# Editing an antibody against ribosomal protein uS10

The target is small ribosomal subunit protein uS10 from Acinetobacter baumannii.

Target sequence: MSNQRIRIRLKSFDHRLIDQSAQEIVETAKRTGAQVCGPIPMPTRIERFNVLTSPHVNKDARDQYEIRTYKRLIDIVQPTDKTVDALMKLDLAAGVDVQIALG

Starting antibody Fv, numbered sequentially along each chain: VH: QVQLQQSGPRLVRPSQTLSLTCAISGDSVSAEDKQWSWIRQSPSRGLEWLGRTWYVKKLFNDYAVSVKSRITVNPDTSRNQFTLQLNSVTPEDTALYYCARQDQGPSGDGSYFAYWGQGTLVTVSS VL: QSALTQPASVSGSPGQSITISCTGTSSDVEKLNDVSWYQQHPDKAPKVLLYEVSKRASGVSSRFSGSKSGNTASLTISGLQAEDQADYHCSSELFDGKSVFGGGTKLTVL

Predicted structure:
Amino acid sequence: MSNQRIRIRLKSFDHRLIDQSAQEIVETAKRTGAQVCGPIPMPTRIERFNVLTSPHVNKDARDQYEIRTYKRLIDIVQPTDKTVDALMKLDLAAGVDVQIALG
Amino acid sequence: QVQLQQSGPRLVRPSQTLSLTCAISGDSVSAEDKQWSWIRQSPSRGLEWLGRTWYVKKLFNDYAVSVKSRITVNPDTSRNQFTLQLNSVTPEDTALYYCARQDQGPSGDGSYFAYWGQGTLVTVSS
Amino acid sequence: QSALTQPASVSGSPGQSITISCTGTSSDVEKLNDVSWYQQHPDKAPKVLLYEVSKRASGVSSRFSGSKSGNTASLTISGLQAEDQADYHCSSELFDGKSVFGGGTKLTVL
């Protein structure tokens, strides 16, 4: 019950933004004296689809797309009150979705 | 067409190591958008996820707390398969063992077991 | 004890609709946005029916539908058929990424 953890999941379409945000979270937590596990990359979501460029000109003319969703898991062990305060003030990049659970 | 084919011994003595293999066709064990899991089923416990392996530039594993001290799941990219090793087995480890491929959902919030192996009934008995 | 609770059994007559529930019982299963459902006939491996609450896997009949409300996800089978008699399992990931299954529900078609 007293083993408090802050668990953070990051999700983004941009691998550079997610890795920058993960690093900011890790550095922030470490400055407050907490121990950090991660960031652990979870499997990349890859969605592939075809879009016809013109149905009337050439049926074989297609663009292939993929959308990649990157995910990172960070586990902050024995956070302090400073840790929580610092993380709540952290201004992460737009385009990175952050989910936090205490436990 | 993705297929998972299981193999391994069906009788294991207590205190020994249970080893099972899952061979993959139609996909790659090193695909960075998939996870590869072992799941078992018994009358007393129902379906129980045991652990998984996945690759994003390097190997990662995650294991159920109940077996964490005894389990290893390893991919083998050269044979395109992954294995379960469960050490120090007891009769409570008697179960039907499945391997499965986990796919990511379109929202990216979680995963699901898209393809399953045929199952291997492993009996742990003296 | 399981983080996901299902009724042990459900029954229905051909042509009826039935619903199987899957309830998160701990804070580790907070939203159930990722619930998946599996059908298992005797002596067969489970087969995915639904993922992410309501999305059907390829080849799954539109008679199978899913929803959630609060901490309970539901699988509904409309137009019940004899072939639907099977075990049904729900699954979700905990916040730490570990997977859990509900205890399973035996559906009997009368």

All structures and binding outcomes here are computed predictions, untested by experiment.

## Candidate 1: light F95W

Is light F95W favourable or unfavourable for binding?

Result: Neither; it is predicted to be neutral, and the starting design remains the current lead. In CDR-L3, light F95 lies against target strand residues R7, R9, Q99, I100 and A101. The larger tryptophan instead meets target R5, I6, R7, D75 and G103, with a backbone hydrogen bond to R7, apparently trading one patch for a comparable one.

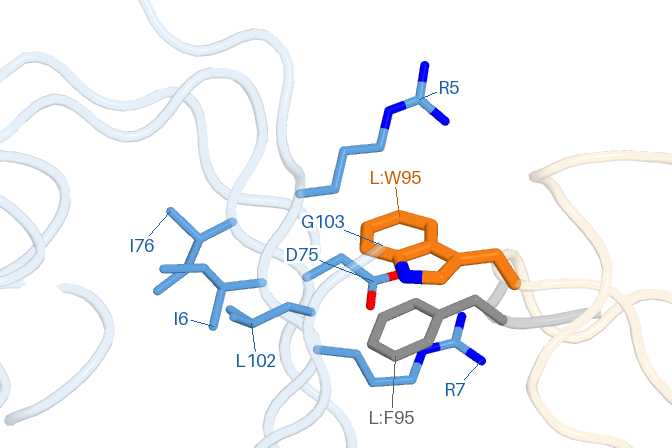
Light F95W near target R5, I6, R7 and D75, with the old binder overlaid on the new pose (old side chain gray, new orange, target blue). Here and below, any dashes link polar atoms that lie close in one sampled model; some don't hold up in repeat predictions, and the text doesn't count them.

## Candidate 2: heavy W54L

How would you characterise the effect of heavy W54L on binding?

Result: Neutral; predicted binding is essentially unaltered. In CDR-H2, heavy W54 rests on target loop residues M42 and P43 and hydrogen-bonds to the P41 backbone. Leucine keeps the nonpolar contacts but cannot form that bond. New contacts from heavy K57 to target H15 and Y70 may compensate.

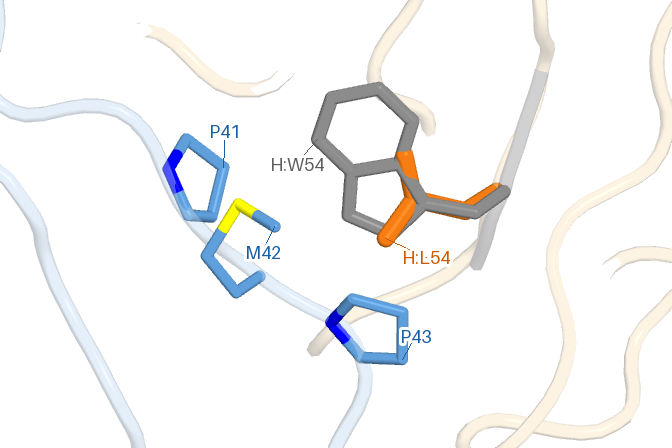
Heavy W54L beside target P41, M42 and P43, with the old binder overlaid on the new pose.

## Candidate 3: heavy D33K

Say we introduce heavy D33K. Gain, loss, or no real change in binding?

Result: A predicted loss. Heavy D33 in CDR-H1 sits against target I46, whereas the lysine variant cannot be placed reliably. Repulsion from nearby target R48 is a plausible cause, though there are no dependable contacts to confirm it.

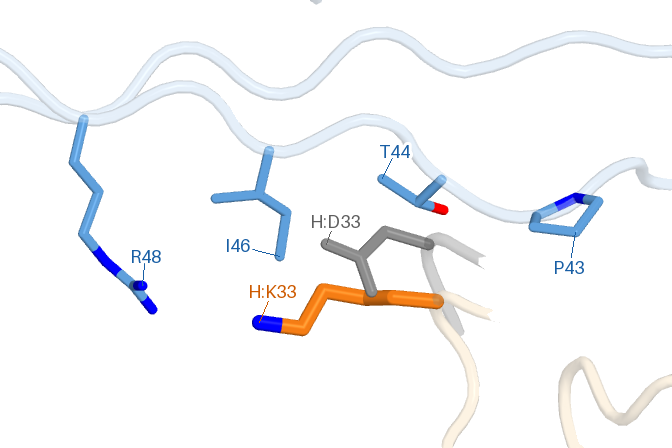
Heavy D33K with target P43, T44, I46 and R48.

## Candidate 4: heavy W54Y

If heavy W54Y is made, does binding suffer?

Result: Yes, modelled binding suffers. Tyrosine preserves the hydrogen bond to target P41 and the contacts with M42 and P43, so its own interactions do not explain the drop. Losses elsewhere may matter: although other contacts form, heavy E32 loses its backbone bond to target T44, and heavy F60 leaves target I40.

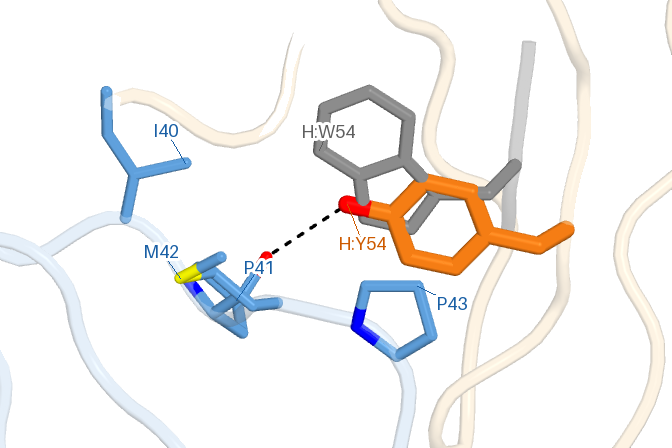
Heavy W54Y beside target I40 through P43.

## Candidate 5: heavy S107W

What does heavy S107W do to target engagement?

Result: Probably nothing, by prediction. Heavy S107 in CDR-H3 makes a backbone hydrogen bond to target K11. Tryptophan gives this up and only grazes target K11 and R45, so its bulk finds little use. A new salt bridge between light E30 and target R9 may offset the loss.

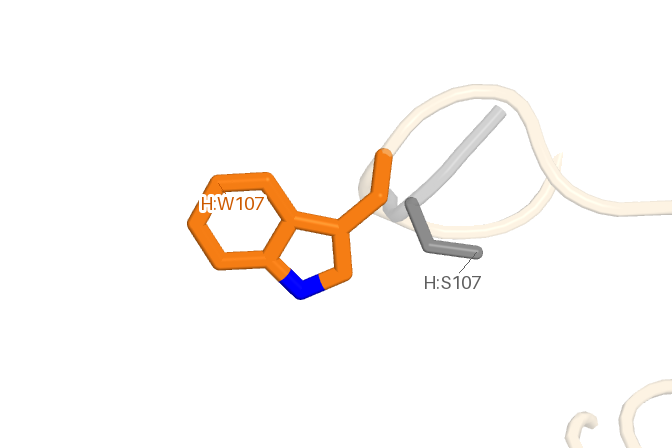
Heavy S107W, with no target residue near enough to draw.

## Candidate 6: heavy W54V

Is heavy W54V favourable or unfavourable?

Result: Neither; computed binding is about the same. The small valine loses tryptophan's hold on target P41 and M42 and merely brushes P43. The binder shifts, and new hydrogen bonds from heavy Q104 and S107 to target I46 and R45, respectively, may make up the difference.

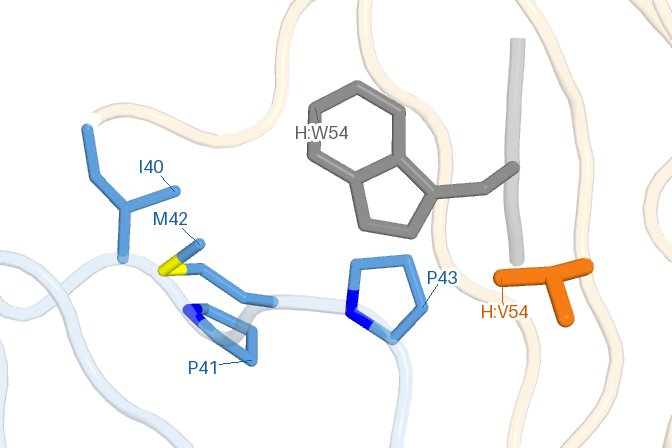
Heavy W54V with target I40 through P43.

## Candidate 7: heavy Q104D

How does heavy Q104D affect binding?

Result: The predicted effect is neutral. Heavy Q104 in CDR-H3 lies against target P43 and R45 and hydrogen-bonds to K71. The shorter aspartate forms a salt bridge with K71 but gives up that packing, while heavy G105 and G108 lose backbone bonds to the target. Charge pairing seems only to balance the lost fit.

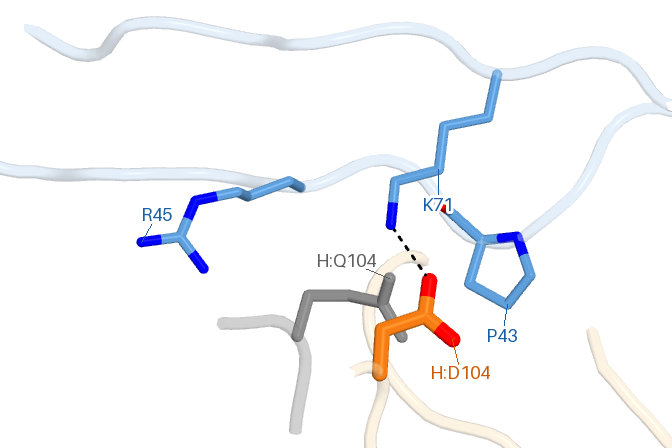
Heavy Q104D among target P43, R45 and K71.

## Candidate 8: heavy K34S

Suppose we make heavy K34S. Gain, loss, or no real change?

Result: A slight predicted gain, making this the current lead. Heavy K34 in CDR-H1 hardly reaches target P43, and serine makes no lasting contact. Elsewhere, heavy Q104 gains hydrogen bonds to the target backbone at P43 and T44, and light E30 pairs with target R9. Removing a long, positive side chain may help the binder settle against this basic surface.

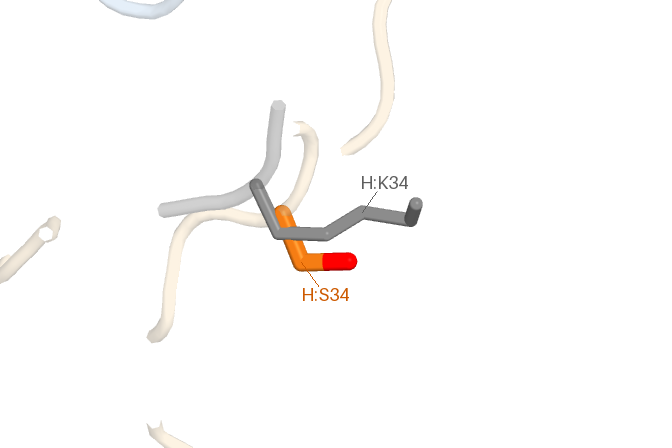
Heavy K34S, with no target residue close enough to show.

## Candidate 9: heavy W54F

If heavy W54F is added to the current lead, does binding suffer?

Result: No, predicted binding improves, and the current lead now carries heavy K34S and W54F. Phenylalanine drops the hydrogen bond to target P41 but still covers M42 and P43, and heavy R52 now reaches target P43 too. The smaller ring may fit this loop better, and the bond appears dispensable.

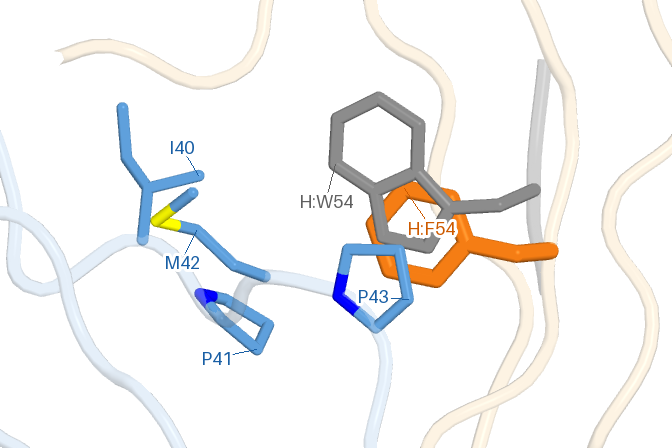
Heavy W54F beside target I40 through P43.

## Candidate 10: heavy F60Y

What consequence do you predict for heavy F60Y?

Result: No change in engagement is expected. In the current lead, heavy F60 in CDR-H2 touches target P41. Tyrosine also reaches target I40, but its hydroxyl gains no hydrogen bond to the target, and the added contact seems to count for little.

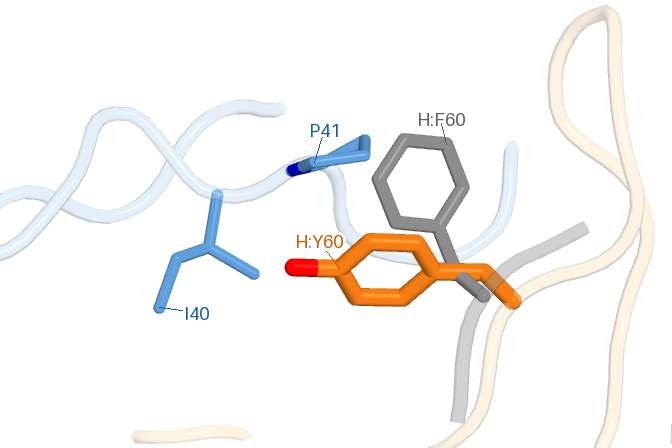
Heavy F60Y with target I40 and P41.

## Candidate 11: heavy P106Q

Is heavy P106Q favourable or unfavourable for binding?

Result: Neither; it looks neutral in the model. Heavy P106 in CDR-H3 skims target R45, and glutamine makes a backbone hydrogen bond to it. Losing proline's rigidity may cancel the benefit of that bond.

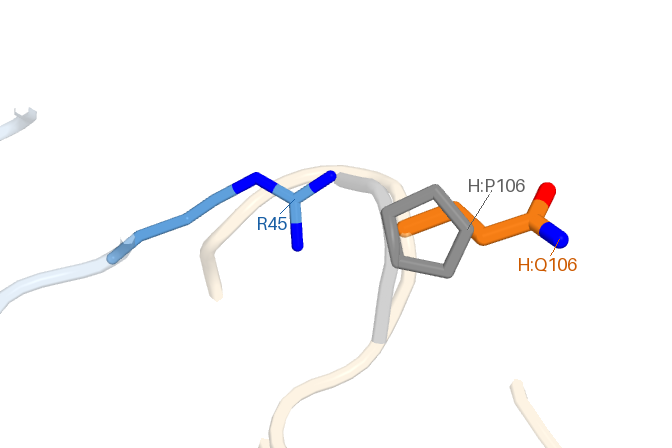
Heavy P106Q next to target R45.

## Candidate 12: light F95K

How would you characterise the effect of light F95K?

Result: Strongly unfavourable; predicted binding suffers greatly. In the current lead, light F95 nestles against target R7, I8, R9, L73, Q99, I100 and A101, with a backbone hydrogen bond to R9. With lysine, no trustworthy bound arrangement emerges. The edit probably both removes broad nonpolar packing and puts positive charge beside the target's arginines.

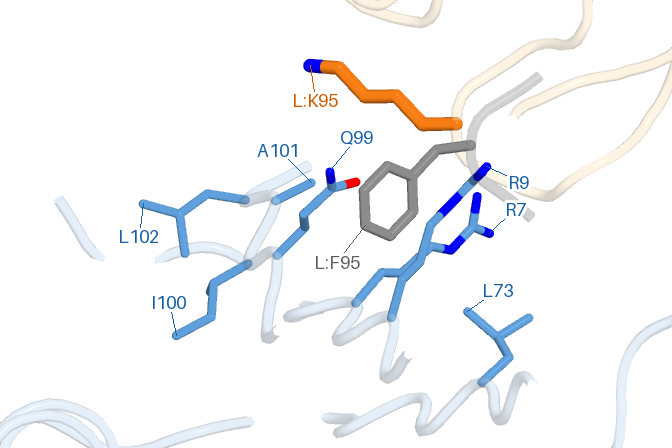
Light F95K among target R7, R9, L73 and Q99 through L102.

## Candidate 13: heavy K58R

Say we build in heavy K58R. Gain, loss, or no real change?

Result: No real change is predicted. Neither side chain keeps contact with the target from this CDR-H2 position, and the charge is conserved. Neighbouring heavy K57 gains a hydrogen bond to target H15, to no evident advantage.

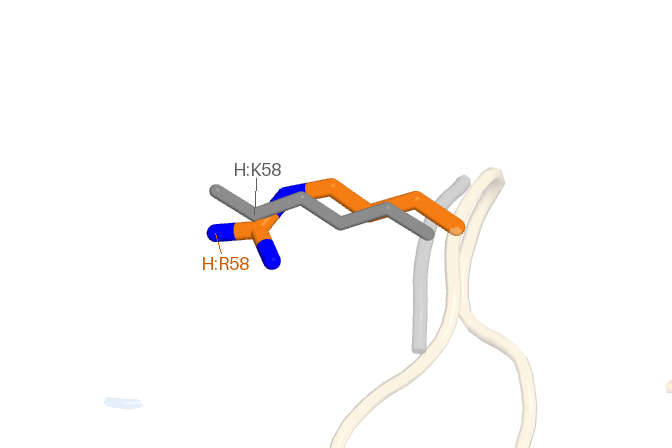
Heavy K58R, with no target residue within drawing range.

## Candidate 14: heavy V56D

If heavy V56D is made, does binding suffer?

Result: No, it is expected to hold steady. Heavy V56 in CDR-H2 leans on target P41, while aspartate makes only glancing contact with P41, M42, T44 and R72. The valine contact may be minor, or weak attraction to target R72 may replace it.

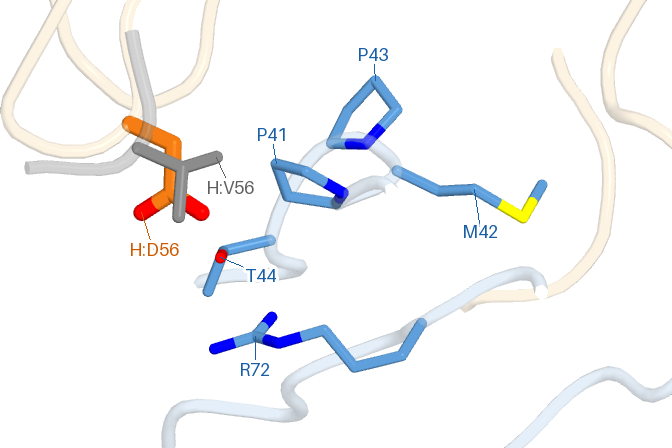
Heavy V56D near target P41 through T44 and R72.

## Candidate 15: heavy F54Y

What does heavy F54Y mean for target engagement?

Result: Slightly stronger engagement is predicted, and this becomes the current lead. Tyrosine keeps phenylalanine's contacts with target M42 and P43 and restores the hydrogen bond to the P41 backbone, which may supply the gain. Yet the same residue makes the same bond in candidate 4 and fares worse than the start. The two designs differ only by heavy K34S, suggesting that tyrosine's value depends on that edit.

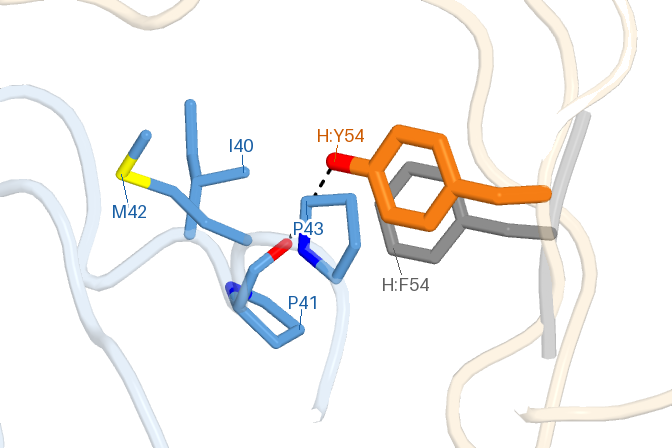
Heavy F54Y beside target I40 through P43.

## What this target wants from a binder

The best design carries heavy K34S and W54Y relative to the start. It is predicted to bind far better, with a confidently modelled interface.

Final sequence: VH: QVQLQQSGPRLVRPSQTLSLTCAISGDSVSAEDSQWSWIRQSPSRGLEWLGRTYYVKKLFNDYAVSVKSRITVNPDTSRNQFTLQLNSVTPEDTALYYCARQDQGPSGDGSYFAYWGQGTLVTVSS VL: QSALTQPASVSGSPGQSITISCTGTSSDVEKLNDVSWYQQHPDKAPKVLLYEVSKRASGVSSRFSGSKSGNTASLTISGLQAEDQADYHCSSELFDGKSVFGGGTKLTVL

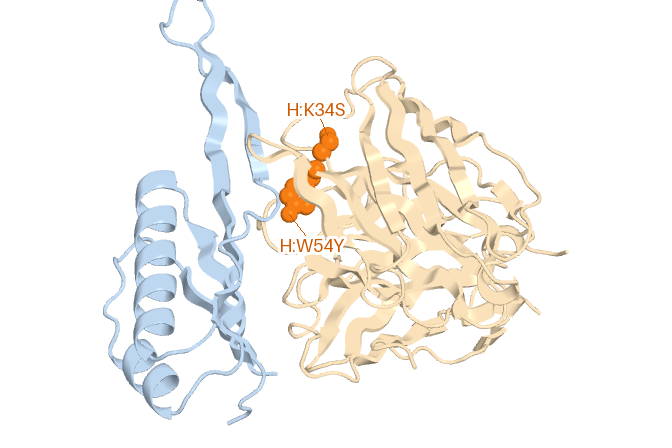
The whole final complex, with the target pale blue, the binder pale orange and side chains that differ from the start as orange spheres.

The predictions favour aromatic side chains at two sites. Light F95 covers the target strands around R7, R9 and I100, and tryptophan is tolerated in its place. Heavy position 54 meets the target's P41 to P43 loop, supported by heavy Q35, R52, V56 and F60. With serine at heavy 34, phenylalanine beats tryptophan at heavy 54, and tyrosine does slightly better still. With lysine at heavy 34, leucine and valine match tryptophan, while tyrosine falls behind.

Around these sites, the best model pairs acidic binder residues with basic target residues: heavy E32 with R68, heavy D33 with R48, heavy D109 with K11, light D28 with R7 and light E30 with R9. Heavy Q104, G105 and G108 add hydrogen bonds around target T44, R45 and K71.

The predictions argue against lysine at heavy 33 and especially at light 95. They also caution against counting on extra bulk or one new bond, or judging an edit apart from the sequence around it.